The surface that this nanobody covers on its target, an eCIS core domain-containing protein from Pseudanabaena, combines an alanine-rich helical face with the edge of a neighboring strand. Small side chains leave the helical face open to close packing, while the strand offers backbone groups for hydrogen bonding.

Target sequence: MTLALVATIGMSDVRFFADSETKSSLADEAWGQAGSIAYQAAARTMRSKNGEGVPLENVQKRYLRRYFLNYIDRVQIIYNAQMMDRWILGNVAVHFGQVETIAQTYCDRIYLRDDYKSEDAKQLSVLAHEMVHVRQCFQNGGLDQFGYQYFVEYKRAKQKYENNLMEREAYDIQSRFAKNNQ

Starting nanobody: QVQLQESGGGLVQAGGSLRLSCTTSGFTSDNALLSWFRQAPGEEREFVGAIRLSDGGTYYADSVKGRFTISRDNAKNTFYLQMNSLKTEDTAVYYCAAFVADIDSSYGFLMLWYWGQGTQVTVSS

This is the structural model for those sequences.
Amino acid sequence: MTLALVATIGMSDVRFFADSETKSSLADEAWGQAGSIAYQAAARTMRSKNGEGVPLENVQKRYLRRYFLNYIDRVQIIYNAQMMDRWILGNVAVHFGQVETIAQTYCDRIYLRDDYKSEDAKQLSVLAHEMVHVRQCFQNGGLDQFGYQYFVEYKRAKQKYENNLMEREAYDIQSRFAKNNQ
Amino acid sequence: QVQLQESGGGLVQAGGSLRLSCTTSGFTSDNALLSWFRQAPGEEREFVGAIRLSDGGTYYADSVKGRFTISRDNAKNTFYLQMNSLKTEDTAVYYCAAFVADIDSSYGFLMLWYWGQGTQVTVSS
């Protein structure tokens, strides 16, 4: 956990959030607007740091179509991606779950740390997780609204990643996907 | 370093108007949301509205929509809250704030809220 260089709190015209002040002083709307900005900025950064993506391979589409038929032709996958592993919100590091350290999604673009692995059960399971975020993004109407909702749900989960309803949905589908493709 | 300074607060009669200003400095990125919040005594800080630097989009709380307008002077590093049709329930300390999202090689992706010191707005009946 990074206490955003507590020494900078003494600056007269600038205040950094303490964890308790951040949690207690901001309404859902402020969190949602921050999420919209953060996700759009992150998406631009990821695009600038990585090359163009490729479509899902046909074999990947065959495994994923049961859950994601309407989306499997609408995504680009970036393999061997440079990831944004660390997000700092206020003076506190945001700790993502293990999937988010190896894959990240920004609407129709899925960034994977690893190279393509044909019919690899683990990589397919990770893709199933990220395809839930693709679906959530389209259903919310774009990255702006996805980021808005993601941060609102993160706040409502008391800033516990594992309790964010959008991540719980993704893990639930991922688990069912993995069981059905053993 | 990011700095924010509010001005323009004061006493105003219900139904009247007031314009707040926030002078900003220290941003190195257009990945920012410039915002107004307010806090009445004994209450939690409430979002009022915001303007996104990247595209100029504005957003408002339902309680002020249609009465308050946020604008920005690109040349002066200043954004404004125009408050019209003021009500006694608009009485609060008003804060400008900036949410900045930027790349920092030491921290990766850094997202910080910076706050001004606040300016009092009092709406008398």

Nothing here is measured in a laboratory: both the structures and the effects of mutations are computed predictions. Residues are numbered sequentially along each chain, not by an antibody scheme.

Initially, the binder's CDR1 and CDR2 loops meet the helix around target Q33, I37 and A41, while CDR3 runs alongside target R86 to G90. Each candidate is made from, and compared with, the best design so far, called the reference.

## Candidate 1

Y59T, M111V and L112V shorten three binder side chains. Y59 rests on target Q33, M111 on A38, W87 and L89, and L112 on G90. The candidate ranks worse than the starting design. V111 keeps its backbone hydrogen bonds but loses A38 and W87, T59 only grazes the helix, and binder R52 loses its polar contacts. Reduced reach may be responsible, though no single mutation can be blamed.

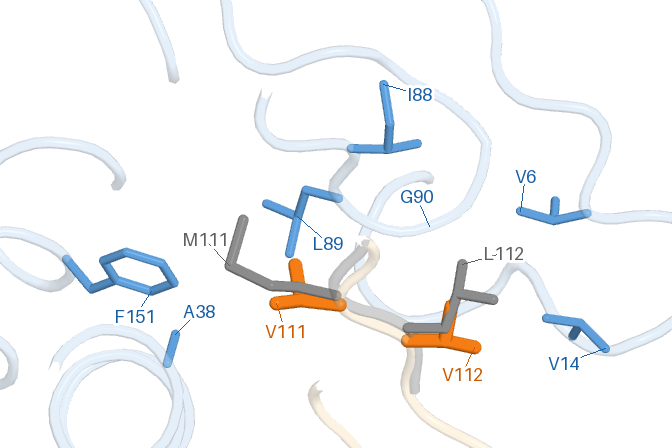
M111V and L112V near target A38, I88, L89 and G90, with old side chains in gray, new ones in orange and target residues in blue. Here and below, any dashes link polar atoms that lie close in one sampled model; some don't hold up in repeat predictions, and the text doesn't count them.

## Candidate 2

L33T, L112M and W113I alter binder residues that touch, respectively, target Q33 and I37, G90, and F17. Together they are predicted to destabilize the complex greatly. The binder cannot be placed reliably, so no contacts are available to explain the loss.

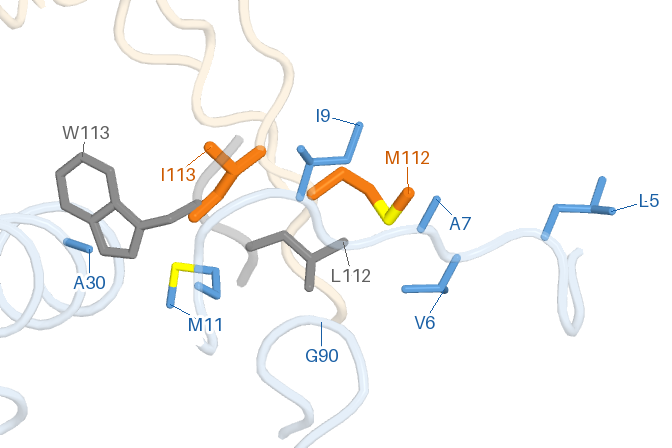
W113I and L112M, with target A30 and G90 among the residues drawn.

## Candidate 3

F109L replaces a CDR3 ring lying against target A38, A41, A42, M84 and W87. The mutation is computed to be favorable and enters the reference. Leucine retains A38, W87 and the backbone bonds to R86 and I88. The binder shifts, its D104 forming a salt bridge with target R86 and its Y107 reaching K49. The smaller side chain perhaps lets the loop settle better between helix and strand.

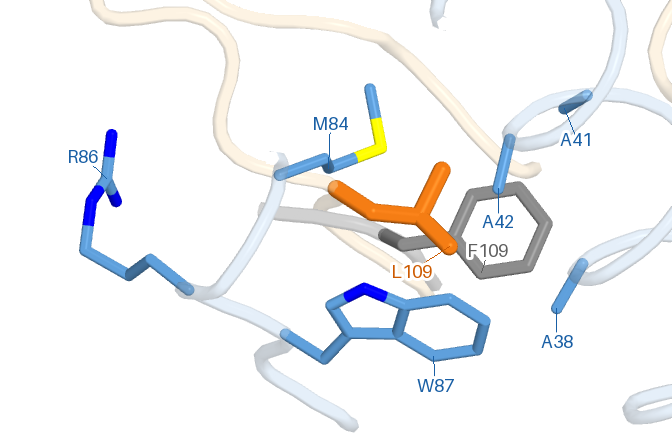
F109L among target A38, A41, A42, M84 and W87.

## Candidate 4

L109W and L110I change adjacent binder leucines, the first touching target A38 and W87, the second I88. This pair comes out far behind in the prediction. W109 reaches target T45 but loses the backbone bond to R86, and I110 hardly meets I88. The bulky indole may push the loop off the strand, although isoleucine's branching could also contribute.

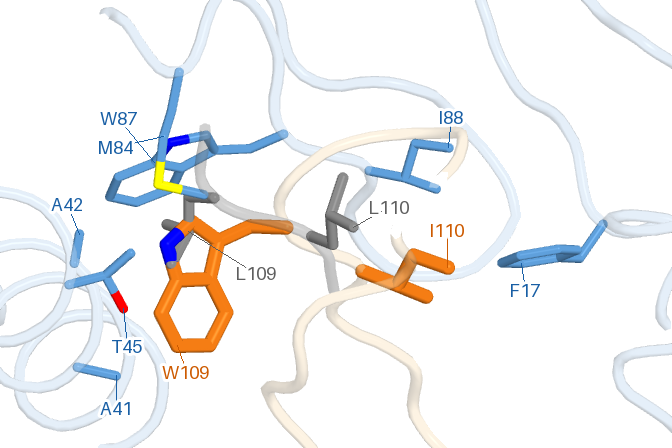
L109W and L110I with target T45, M84, W87 and I88.

## Candidate 5

D104Y removes the binder's charged partner for target R86, and L110V shortens its side chain on I88. The combination is predicted to diminish binding. Y104 finds no lasting contact, V110 still meets I88, and in the shifted complex binder Y107 leaves target K49. Either the lost charge pair or the altered packing could account for the result.

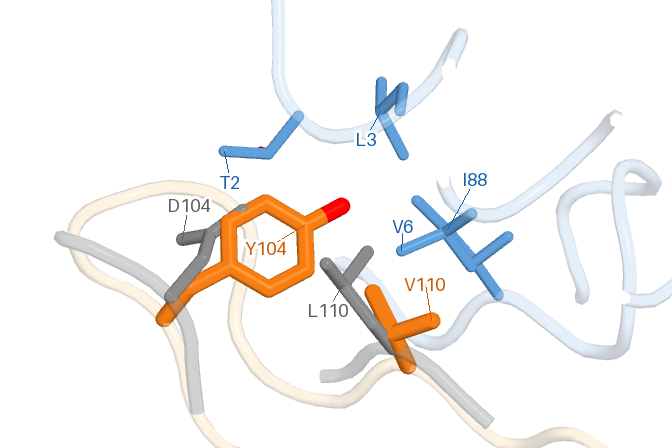
L110V and D104Y with target I88, the old binder superimposed on the new pose.

## Candidate 6

F99M exchanges a binder ring resting on target A34 and I37 for a flexible chain. It ranks worse than the reference. Methionine touches the same residues, but the binder moves, breaking the links from its R52 to target S36 and from its D104 to R86. The cost in this background appears to be indirect.

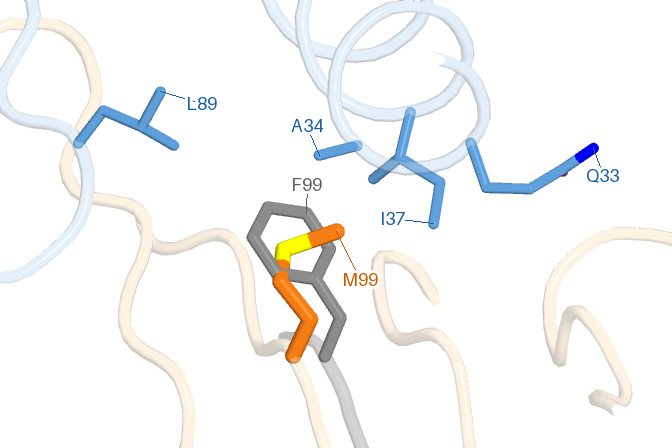
F99M beside target Q33, A34, I37 and L89.

## Candidate 7

L33Q, L109Y and W113L act where the binder touches target Q33 and I37, A38 and W87, and, in the current reference, A30. The set is computed to be strongly unfavorable. No dependable arrangement emerges. Polar groups may suit the two leucine sites poorly, but that effect cannot be separated from removal of the tryptophan.

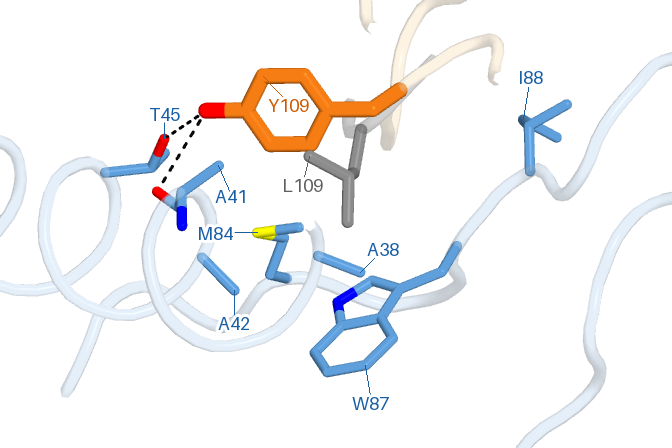
L109Y with target A38, A42, M84 and W87.

## Candidate 8

This candidate combines R52L, A101K and W113M. Binder R52 hydrogen-bonds to target S36, lies on I37 and pairs with D144; A101 skims I37 and A41; W113 covers A30. It ranks far worse. Its placement is uncertain, leaving a lost salt bridge, a charge beside a nonpolar patch and the missing indole all as possible causes.

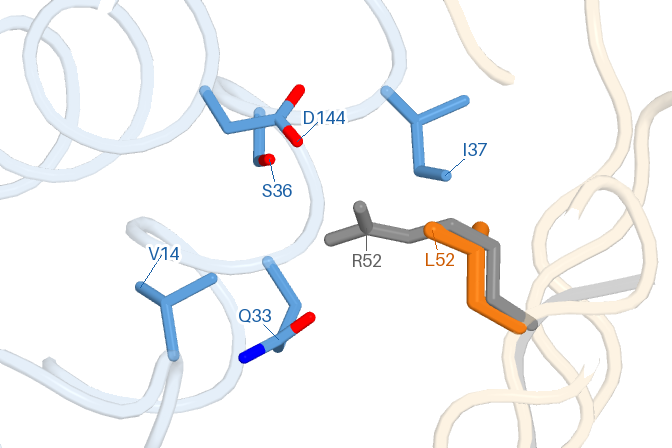
R52L with target S36, I37 and D144, the variant superimposed on the earlier design's pose.

## Candidate 9

A101V enlarges a binder residue that only brushes target I37 and A41. Predicted binding is essentially unchanged, and the reference keeps alanine. Valine sits against I37 and binder L109 gains target A42 and M84, but binder R52 loses its bond to S36. These changes may cancel.

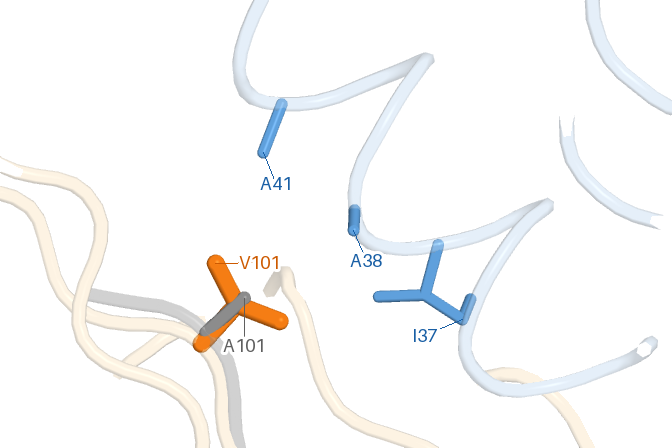
A101V facing target I37, A38 and A41.

## Candidate 10

Y107H and W113L replace the binder's aromatic contacts with target K49 and A30. The pair is predicted to diminish binding sharply, and no trustworthy structure results. Every candidate so far that lacks W113 behaves this way, which casts suspicion on that position without isolating it.

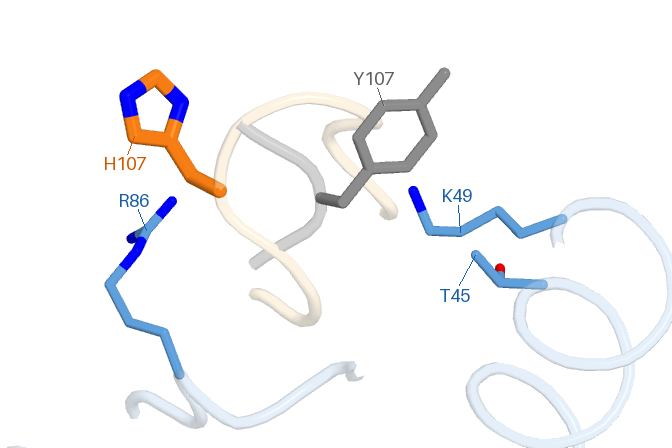
Y107H with target T45, K49 and R86, the variant overlaid on the earlier design's pose.

## Candidate 11

L110P places proline where a binder leucine leans on target I88. The mutant comes out far behind, with no well-defined binding geometry. Binder residues 109 and 111 both hydrogen-bond to the target's backbone, so proline's constrained ring between them probably distorts that pairing, besides removing the leucine contact.

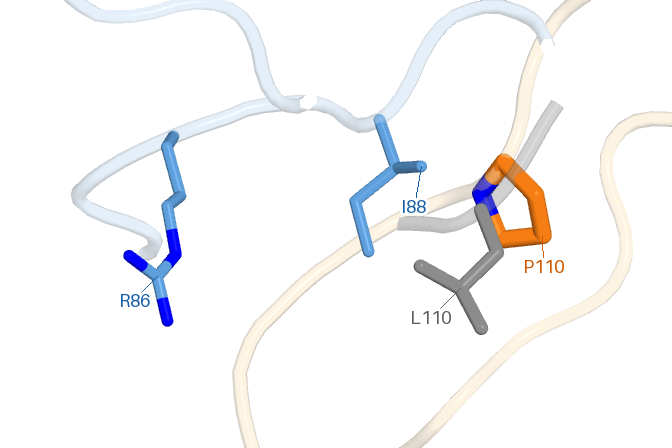
L110P with target R86 and I88.

## Candidate 12

F99M and A101V return, now with G108N. In the reference, binder F99 covers target A34 and I37, while A101 lightly touches I37 and A41, and G108 grazes R86. The trio is predicted to stabilize the complex and is carried forward.

M99 keeps the ring's partners, V101 meets I37 and A38, and N108 lies against R86, although the salt bridge from binder D104 disappears. Since F99M alone is unfavorable and A101V neutral, the gain may come from G108N or from the mutations accommodating one another.

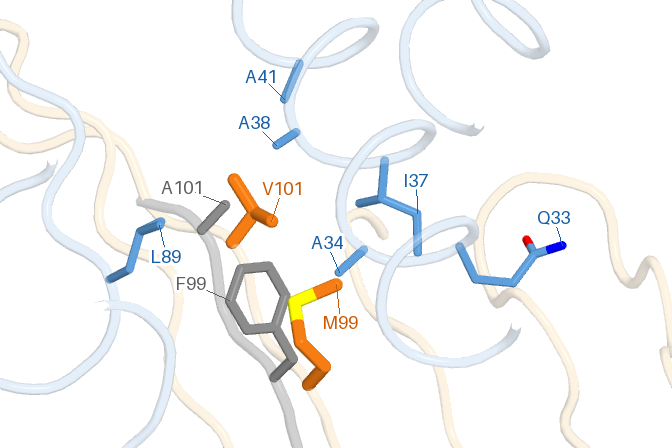
F99M and A101V against target A34, I37, A38 and A41.

## Candidate 13

V101G removes the binder side chain on target I37 and A38, and L110F enlarges the one on I88. The result is computed to be highly unfavorable. With no reliable pose to inspect, a gap over the helix and crowding at the strand remain conjectures.

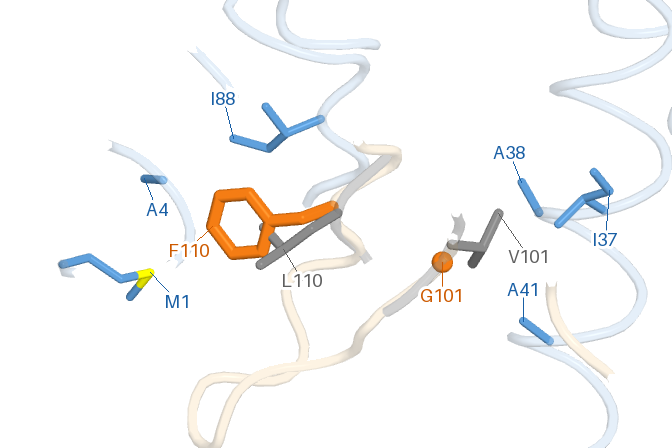
V101G and L110F with target I37, A38, A41 and I88.

## Candidate 14

R52H, L110W and M111W introduce three aromatic side chains. Binder R52 engages target Q33, S36, I37 and D144; L110 touches I88; M111 nestles among A34, A38, L89 and F151. The candidate ranks far worse. H52 loses S36 and D144, while both tryptophans find packing partners and W111 keeps its backbone bonds but leaves A38. The added bulk seemingly cannot substitute for the salt bridge or methionine's fit.

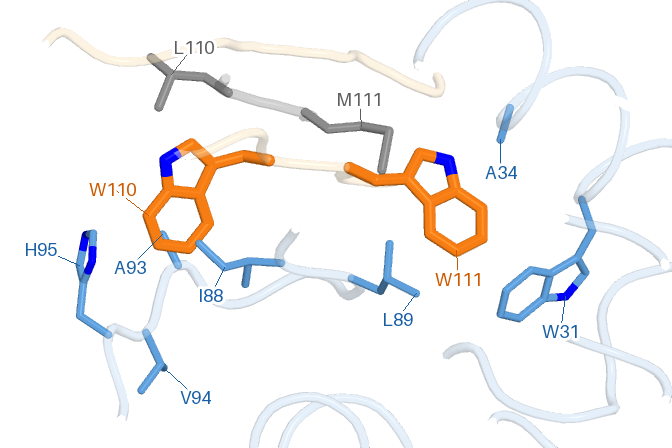
M111W and L110W among target W31, A34, I88, L89 and A93.

## Candidate 15

M99I, Y107G and N108G affect the binder's contacts with target A34 and I37, T45 and K49, and R86, respectively. They are predicted to destabilize the complex severely. I99 loses I37, and the glycines make only glancing contact. Binder D104 regains its salt bridge, but lost packing and a more flexible loop plausibly outweigh it.

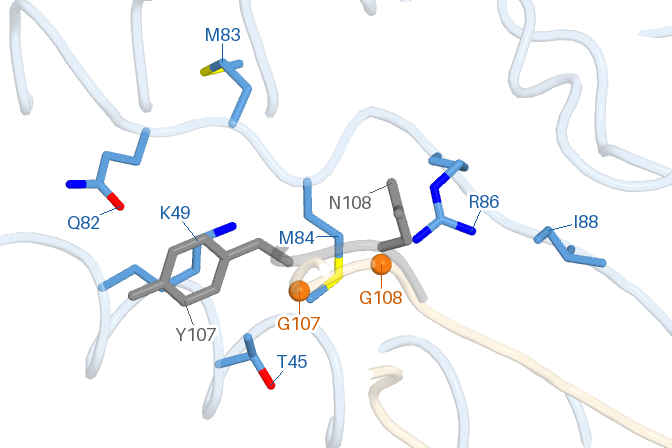
Y107G and N108G near target T45, K49, M84 and R86.

## Candidate 16

L33A trims the binder leucine on target Q33 and I37, while Y107E replaces the tyrosine on T45 and K49. The pair is predicted to boost binding and becomes the reference. E107 forms a salt bridge with K49, and A33 still touches I37. As the binder shifts, its S35 hydrogen-bonds to target Q33. Charge pairing and a closer approach of CDR1 may both help, but neither mutation is tested alone.

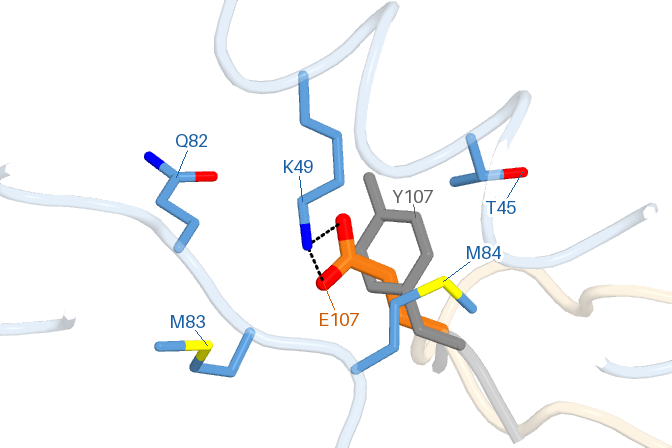
Y107E beside target T45, K49 and M84.

## Candidate 17

The mutations here are N31R, Y59H and I103F. Binder N31 touches target A41 and hydrogen-bonds to R44, Y59 bonds to E29 and Q33, and I103 rests on A41, T45 and M84. The candidate comes out behind in the prediction. R31 loses the bond to R44, H59 that to Q33, and F103 the contact with T45. Repulsion between binder R31 and target R44 may add to these losses.

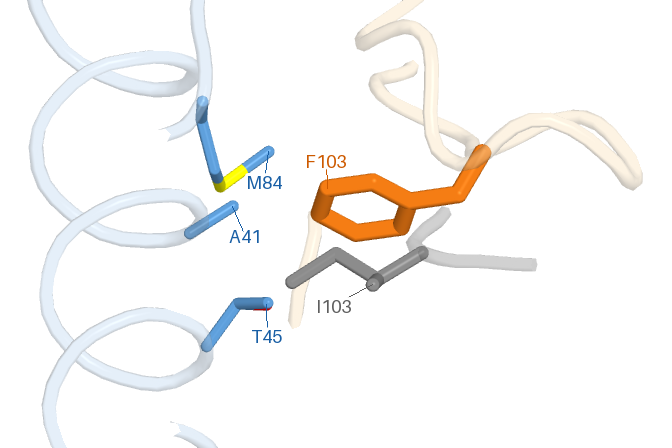
I103F against target A41, T45 and M84.

## Candidate 18

W113I replaces the binder tryptophan that now lies on target A30 and Q33 and hydrogen-bonds to the A30 backbone. This single mutation is computed to be strongly unfavorable. The binder repositions, with I113 meeting target F17 instead and framework E46 losing target K23. Isoleucine offers neither a broad ring nor a side-chain hydrogen bond donor, a likely explanation that also fits the earlier leucine and methionine variants.

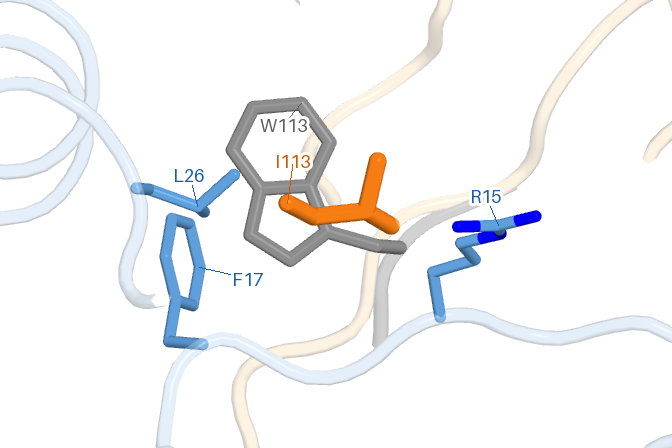
W113I with target R15, F17 and L26, the old binder overlaid on the new pose.

## What the predictions favor

The best design is candidate 16, which carries L33A, F99M, A101V, Y107E, G108N and F109L. It ranks far better than the start, and its interface is predicted with confidence.

Final nanobody: QVQLQESGGGLVQAGGSLRLSCTTSGFTSDNAALSWFRQAPGEEREFVGAIRLSDGGTYYADSVKGRFTISRDNAKNTFYLQMNSLKTEDTAVYYCAAMVVDIDSSENLLMLWYWGQGTQVTVSS

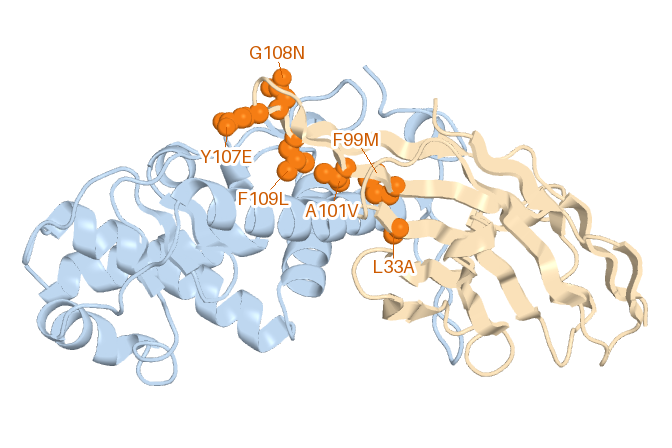
The final complex, with the target pale blue, the binder pale orange and side chains that differ from the start as orange spheres.

The predictions favor a CDR3 whose backbone pairs with target R86, I88 and G90, presenting nonaromatic hydrophobic side chains at binder L109, L110 and M111. They also favor keeping binder W113 over target A30. Single mutations give the clearest evidence: leucine outranks phenylalanine at 109 and proline at 110, and tryptophan outranks isoleucine at 113.

The remaining preferences rest mainly on combined mutations. Along the target helix from A34 to T45, small or medium nonpolar residues fare well, as in binder A33, M99, V101 and I103, though M99 is accepted only alongside other changes. Around this patch, the favored design matches polar partners: binder R52 with target D144, E107 with K49, N31 with R44, and Y59 with E29 and Q33. The predictions argue against proline or large rings at binder positions 109 to 111, glycine in place of CDR3 side chains that touch the target, and aliphatic or methionine replacements for W113.